Nanobody mutations against a START-like domain-containing protein

Target, a START-like domain-containing protein from Bacteroidota: MRRKIELEYIFSSSVKVLFSRLSTPAGLSEWFADDVFQKGNQFIFIWNGSEQPATLVELKSNAVVRFRWDDAEEEDEYFEFNIHVEPLTGDVALIITDFADEDEVNDTIELWNKQMDILHRNLGA

Starting nanobody, numbered sequentially along the chain: QLQLVESGGGLVQAGGSMRLSCAASRNFDLPSVGWHRQAPGKQRELVAKIFLDSTKYADSVKGRFTISRDNTKNTVYLQMNSLKVEDTAVYYCAAVFPMTHKTYWGQGTQVTVSS

The predicted pose of the binder on its target:
Amino acid sequence: MRRKIELEYIFSSSVKVLFSRLSTPAGLSEWFADDVFQKGNQFIFIWNGSEQPATLVELKSNAVVRFRWDDAEEEDEYFEFNIHVEPLTGDVALIITDFADEDEVNDTIELWNKQMDILHRNLGA
Amino acid sequence: QLQLVESGGGLVQAGGSMRLSCAASRNFDLPSVGWHRQAPGKQRELVAKIFLDSTKYADSVKGRFTISRDNTKNTVYLQMNSLKVEDTAVYYCAAVFPMTHKTYWGQGTQVTVSS
Repeated sequence: MRRKIELEYIFSSSVKVLFSRLSTPAGLSEWFADDVFQKGNQFIFIWNGSEQPATLVELKSNAVVRFRWDDAEEEDEYFEFNIHVEPLTGDVALIITDFADEDEVNDTIELWNKQMDILHRNLGA
Repeated sequence: QLQLVESGGGLVQAGGSMRLSCAASRNFDLPSVGWHRQAPGKQRELVAKIFLDSTKYADSVKGRFTISRDNTKNTVYLQMNSLKVEDTAVYYCAAVFPMTHKTYWGQGTQVTVSS
């Protein structure tokens, strides 16, 4: 049984700019995958020449982007980007939801940290 | 699809050395690659892995086994020194695809350590 992971990252960018990096093939190809293209609700993520299809299952403008891997064994597994604005500071928070086997949780968190470093640099933060 | 093929297994006397190889059918520059083993009647266990720029070893093999990778040859190696009878197992190469959490396994290679 895979464990649900929730991670929080703080950005100084606008919500609109961050959302475009999370919700579009061009944006996602800047930090998440080597290349990304889209057909309807299907996104094809490419790493090391390998195609990994996912379905966009929820989209709320400037707030939520949720994907499910097309080959996921569990129908209720997904990965999600959720944007919140911190009330006291005005900082833009990105909440990542993912699922990983217990023995892979620490590696998964480290990989997200590495990808978020790339996204921060992409956004000039 | 990524395919992994192990080689280098066989029979070796206790105290000896053996080097396993895992060849990949395509670009093998993945964030997590490694070796697992399964002894008769036991569950498969991690032996060694490379994750990003770091390595991790099972306690039972620390100081005796060394994992390495050559991305120009799409190959991962396991150097096994000071082998013990307890190291007898089928050794499997594994690679984890980024963000998808999908593990690709080889078919395994038998290592038998005789006393």

Nothing was measured in the lab; every structure and every effect below came from computational prediction.

Design 1. Nanobody Phe51, which lay in CDR2 against the target's helical residues Asp107 and Glu110, was mutated to Ala. This was predicted to destabilize the complex strongly, so the starting sequence remained the working design. Ala51 only grazed target Asp107, and two CDR3 hydrogen bonds disappeared. The ring probably helped seat the nanobody on the helix.

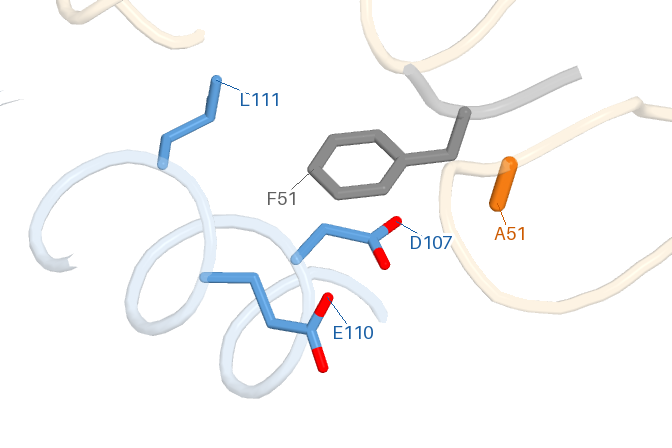
Phe51 to Ala, with the old side chain gray, the new one orange, and target Asp107, Glu110 and Leu111 blue. These views use one predicted model apiece and draw its polar contacts as dashes; the text counts only contacts that most of the models share.

Design 2. Four mutations came together: Asp29 to Phe, Pro31 to Ser and Val33 to Thr in CDR1, and Thr103 to Lys in CDR3. The Asp29 backbone had hydrogen-bonded to target Asn48, Thr103 had brushed target Glu104, and the other two had no lasting contact. Predicted to stabilize the complex, this became the working design. Lys103 formed salt bridges with target Asp101 and Glu104, while nanobody Ser32 and Lys49 gained hydrogen bonds. A positive charge beside two carboxylates was a plausible contributor, though no mutation was tested alone.

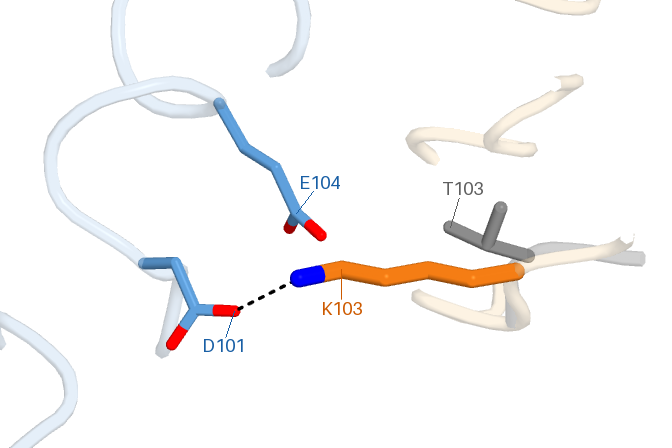
Thr103 to Lys beside target Asp101 and Glu104.

Design 3. Ser32 to His, Ser54 to Asp and Pro98 to Ile were combined. On the target, Ser32 had hydrogen-bonded to Asp107, Ser54 had skimmed Glu110, and Pro98 had rested on Asp107 and Leu111. The prediction was a large destabilization, and the set was dropped. His32 lost the hydrogen bond, and Asp54 put a negative charge near target Glu110. Either may have outweighed the added packing of Ile98 against target Thr108.

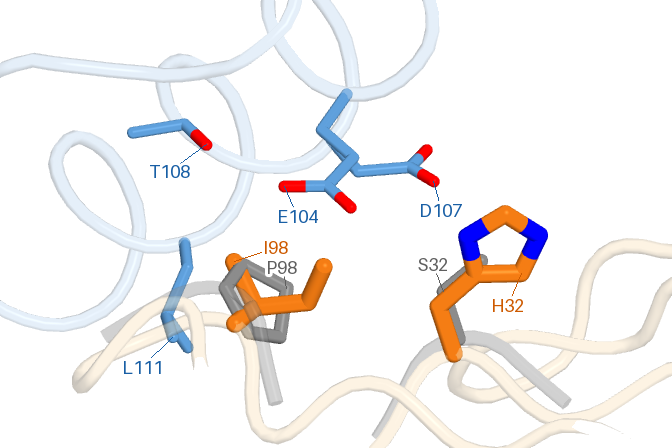
Pro98 to Ile and Ser32 to His with target Glu104, Asp107, Thr108 and Leu111.

Design 4. Pro98, the CDR3 residue against target Asp107 and Leu111, was mutated to Tyr. The change was predicted to destabilize the complex and was not kept. Tyr98 left target Leu111, lay against Glu104 and Asp107, and hydrogen-bonded to the latter. Nanobody Ser32 and Lys49 each lost a hydrogen bond, suggesting that the bulky ring disturbed its polar neighbors.

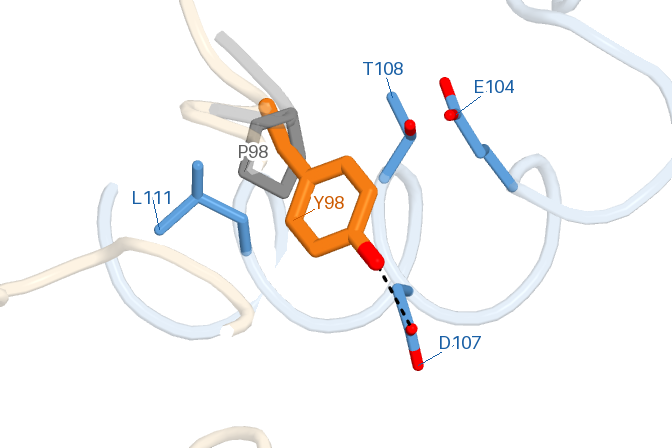
Pro98 to Tyr among target Glu104, Asp107, Thr108 and Leu111.

Design 5. In CDR1, Leu30, which touched target Lys114, was mutated to Tyr. Predicted stability was essentially unchanged, and the working design kept Leu. Tyr30 held the same contact and also reached target Leu111, so the site seemed to have room for a ring without benefiting from it.

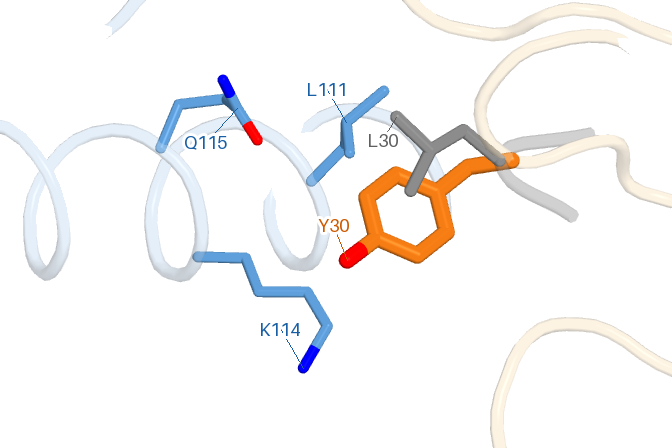
Leu30 to Tyr near target Leu111, Lys114 and Gln115.

Design 6. The mutations were Asn27 to Glu, His101 to Ala and Lys102 to His. Asn27 had touched target Asn48, and His101 had hydrogen-bonded to target Asp98, Glu104 and the Phe99 backbone. Lys102 had made a hydrogen bond to target Gln52 and a salt bridge to Asp71. Together they were predicted to destabilize the complex severely and were discarded. Glu27 and His102 kept the same partners, although the salt bridge became a hydrogen bond, whereas Ala101 barely reached target Arg2. Losing the His101 network was the likeliest cause, but it was not isolated.

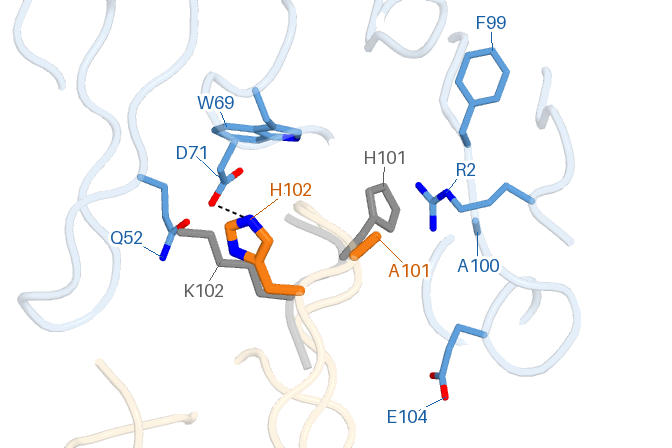
His101 to Ala and Lys102 to His with target residues including Arg2, Gln52, Asp71, Phe99 and Glu104.

Design 7. Lys49 in CDR2, which formed a salt bridge with target Asp107 and a hydrogen bond to the Asp103 backbone, was mutated to Ala. A large predicted destabilization followed, so Lys stayed. Ala49 had no stable partner, and nanobody Phe51 and Pro98 both slipped off target Leu111. The lysine apparently complemented the acidic helix and helped hold the adjacent packing in place.

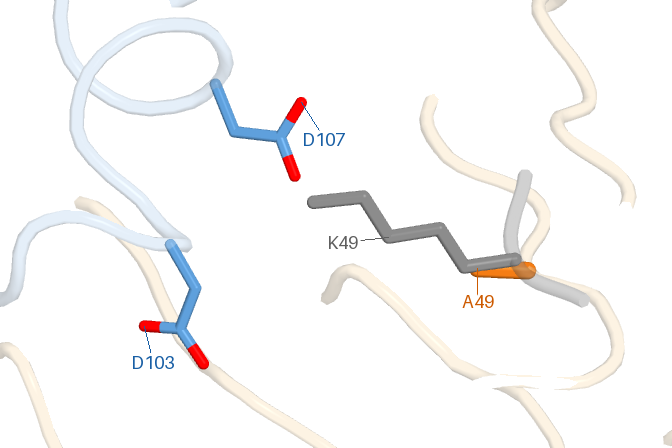
Lys49 to Ala facing target Asp103 and Asp107.

Design 8. Leu52, lying in CDR2 across target Glu110 and Lys114, was mutated to Asn. This was predicted to destabilize the complex and was set aside. Asn52 hydrogen-bonded to both residues, but such bonds compete with water and may have been worth less than nonpolar contact with the carbon stems of those long side chains.

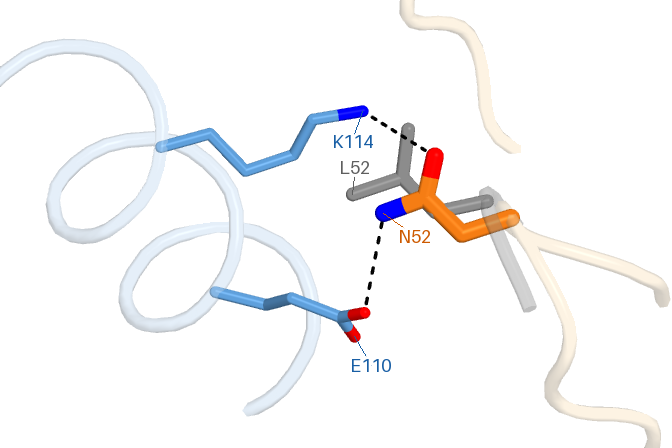
Leu52 to Asn beside target Glu110 and Lys114.

Design 9. Leu30 to Ile, Pro98 to Ser and Lys102 to Glu were made together. On the target, Leu30 had contacted Lys114, Pro98 had covered Asp107 and Leu111, and Lys102 had engaged Gln52 and Asp71. The complex was predicted to be destabilized, and none was retained. Ile30 lost steady contact, Ser98 only brushed the helix, and Glu102 placed its negative charge near target Asp71. Repulsion and poorer packing could both have contributed.

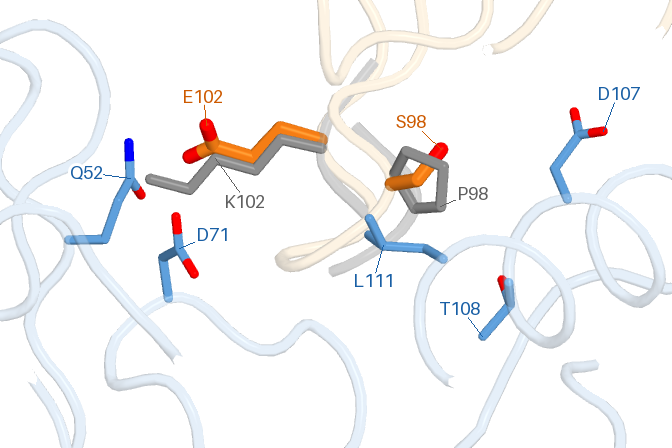
Pro98 to Ser and Lys102 to Glu with target Gln52, Asp71, Asp107, Thr108 and Leu111.

Design 10. Ser32, the CDR1 hydrogen-bond partner of target Asp107, was mutated to Lys. It was predicted to destabilize the complex greatly, and Ser was kept. No reliable binding arrangement emerged, so contacts could not explain the result. Although its charge suited the acidic surroundings, lysine may have been too long for the space.

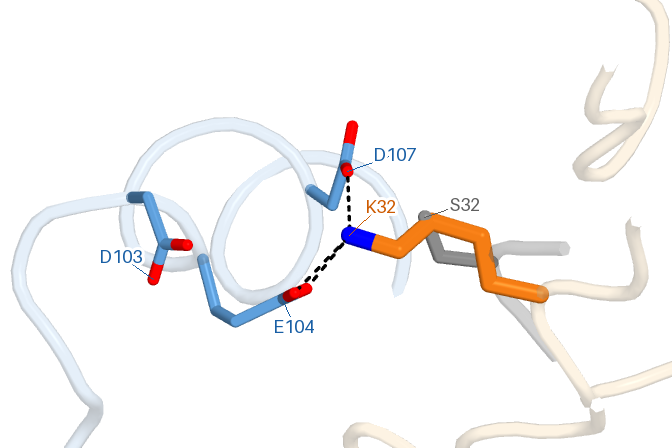
Ser32 to Lys with target Asp103, Glu104 and Asp107.

Design 11. This design carried Phe51 to Ala, Lys102 to Arg and Lys103 to Ala. Phe51 had covered target Asp107, Glu110 and Leu111, while the two lysines had supplied salt bridges to target Asp71, Asp101 and Glu104. Strong destabilization was predicted, leaving the working design unchanged. The nanobody could not be placed with confidence. Phe51 to Ala had been costly alone in design 1 and probably contributed here, but the effect of the lysine mutations remained unresolved.

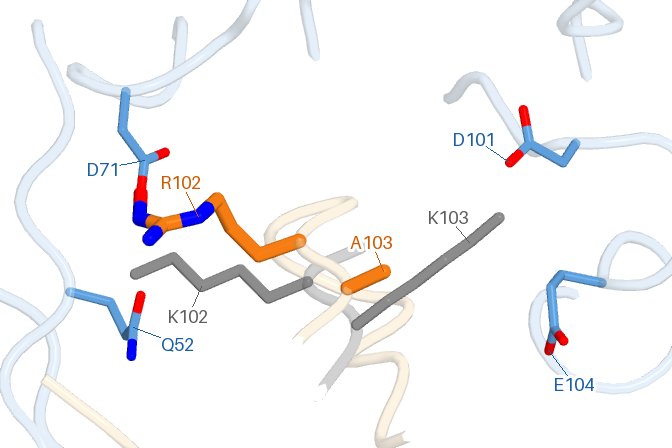
Lys102 to Arg and Lys103 to Ala with target Gln52, Asp71, Asp101 and Glu104.

Design 12. Phe28, a CDR1 residue without a persistent target contact, was mutated to Ile. The mutation was predicted to stabilize the complex and entered the working design. Ile28 had no regular partner either, but nanobody Leu30 now met target Trp47, the Pro98 backbone hydrogen-bonded to target Thr108, and His101 settled against target Glu104. The effect was presumably indirect, perhaps through the shape of CDR1.

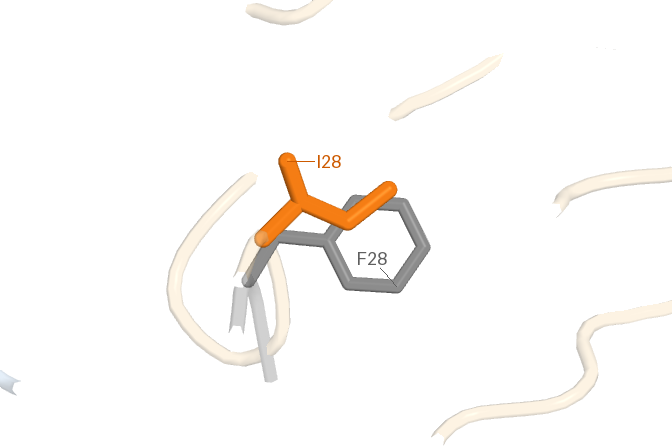
Phe28 to Ile, with no target residue near enough to be drawn.

Design 13. Pro98 to Tyr was made in the new working design, where the proline touched target Asp107, Thr108 and Leu111. Here it was predicted to destabilize the complex strongly and was dropped. Tyr98 again turned to target Glu104 and Asp107, and nanobody Ser32, Lys49 and His101 each lost a hydrogen bond. The repeated pattern supported the idea that tyrosine disrupted the network around these acids.

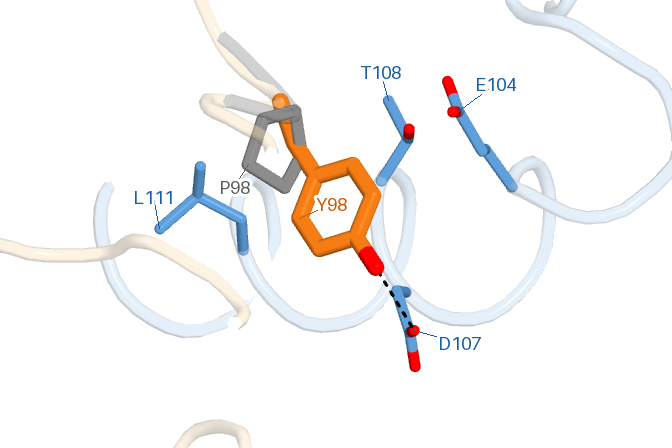
Pro98 to Tyr beside target Glu104, Asp107, Thr108 and Leu111.

Design 14. Phe97 in CDR3, which had no consistent target contact in the working design, was mutated to Val. The predicted destabilization was large, so Phe remained. Val97 reached target Trp47, but neighboring Pro98 lost its hold on target Asp107 and Thr108. The aromatic ring may have supported the conformation of the loop.

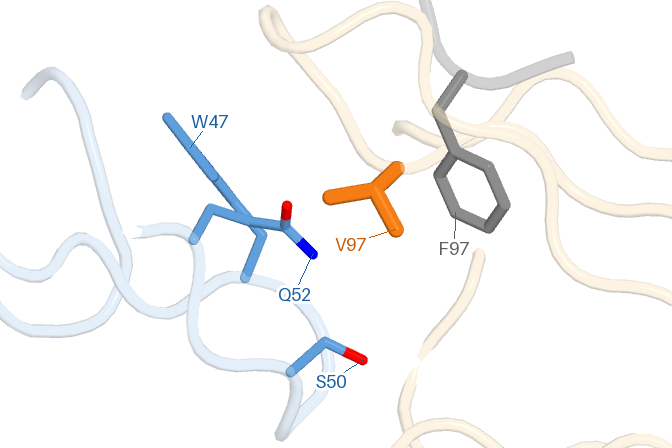
Phe97 to Val near target Trp47, Ser50 and Gln52.

Design 15. Phe29 to Val, Ser32 to Tyr, Lys49 to Ala and Phe51 to Tyr were combined. Phe29 had grazed target Asn48, and the other three had all converged on target Asp107. The set was predicted to destabilize the complex heavily and was rejected. There was no dependable pose to inspect. Designs 7 and 10 pointed to removing Lys49 and enlarging Ser32 as likely causes, leaving the other two mutations unjudged.

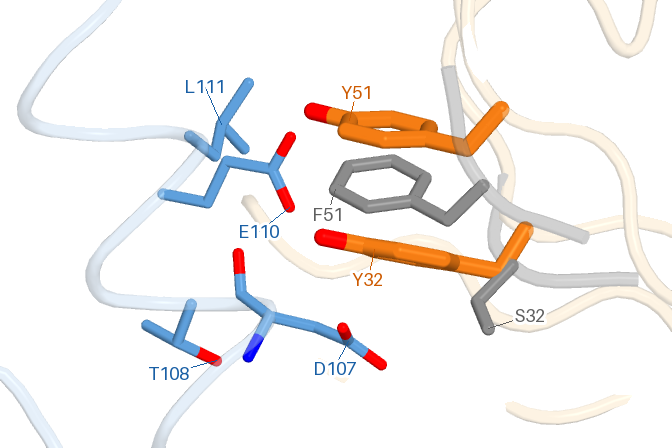
Phe51 to Tyr and Ser32 to Tyr with target Asp107, Thr108, Glu110 and Leu111.

Design 16. The mutations were Asp53 to Glu, Phe97 to Val and Pro98 to Tyr. Only Pro98 had made steady contacts, with target Asp107, Thr108 and Leu111. Predicted to destabilize the complex sharply, they were not carried forward. Tyr98 retained only target Leu111, the other two made no lasting contact, and nanobody Phe51 and Leu52 came off target Glu110. Both CDR3 mutations had been unfavorable alone and probably accounted for much of the loss.

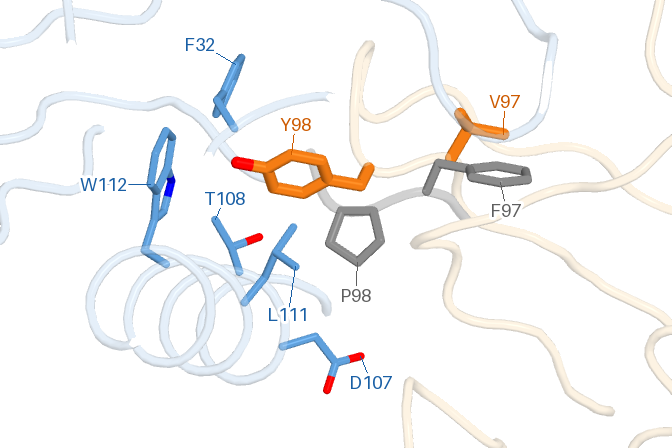
Pro98 to Tyr and Phe97 to Val with target Phe32, Asp107, Thr108, Leu111 and Trp112.

Design 17. Ile28 to Phe and Phe29 to Asp restored two starting residues, alongside Pro98 to Leu. Ile28 had lacked a partner, Phe29 had brushed target Asn48, and Pro98 had lain against target Asp107, Thr108 and Leu111. The combination was predicted to stabilize the complex and became the working design. Leu98 kept target Asp107 and Leu111 but gave up Thr108, while residues 28 and 29 made no steady contact. Nanobody Ser54 gained a hydrogen bond to target Glu110 and Phe97 met target Trp47, although some packing was lost elsewhere. Leucine may have suited the helix without displacing polar neighbors, but its effect could not be separated from the reversions.

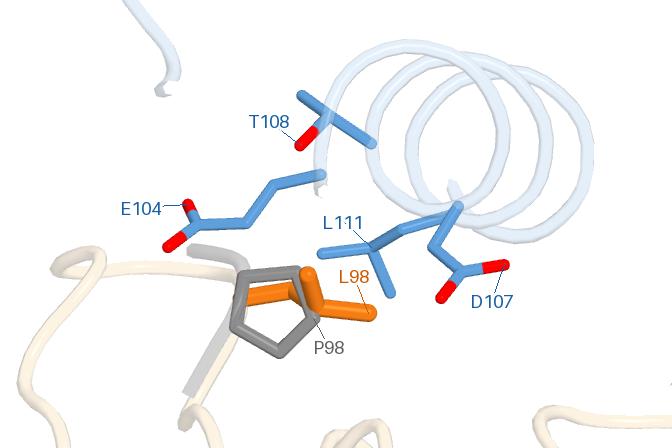
Pro98 to Leu among target Glu104, Asp107, Thr108 and Leu111.

Design 17 was the best overall, with a complex predicted to be far more stable than the starting one. It carried Pro31 to Ser, Val33 to Thr, Pro98 to Leu and Thr103 to Lys.

Final nanobody: QLQLVESGGGLVQAGGSMRLSCAASRNFDLSSTGWHRQAPGKQRELVAKIFLDSTKYADSVKGRFTISRDNTKNTVYLQMNSLKVEDTAVYYCAAVFLMTHKKYWGQGTQVTVSS

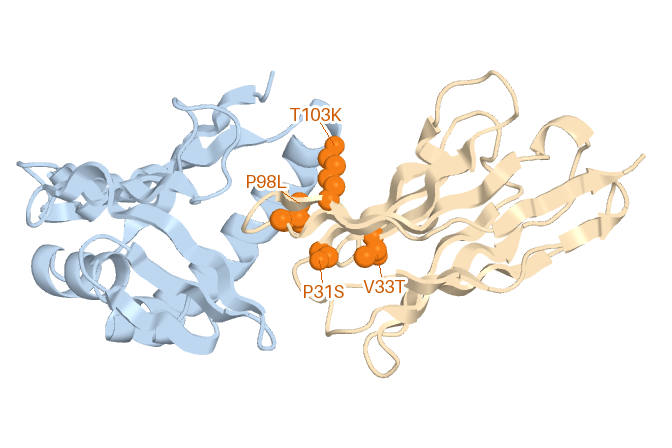
The whole final complex, with the target pale blue, the nanobody pale orange, and side chains that differ from the start as orange spheres.

The predictions favored a binder that met the target's acids with well-placed positive charges and hydrogen bonds. Nanobody Lys49 and the small Ser32 served target Asp107, and single mutations supported both. With support only from combined mutations, Lys102 paired with target Asp71, Lys103 with target Asp101 and Glu104, and His101 with target Asp98, Phe99 and Glu104.

Along the target helix, the predictions preferred nonpolar nanobody side chains: an aromatic ring at 51, leucine at 52, and leucine or proline at 98. They also favored keeping Phe97, even when it showed no direct contact. Nanobody Met99 nestled against target Phe32, Trp47 and Leu111 but was never varied. Disfavored changes were a long side chain at 32, alanine at 49 or 51, asparagine at 52, valine at 97, tyrosine at 98 and, less certainly, acidic residues facing target Asp71 or Glu110.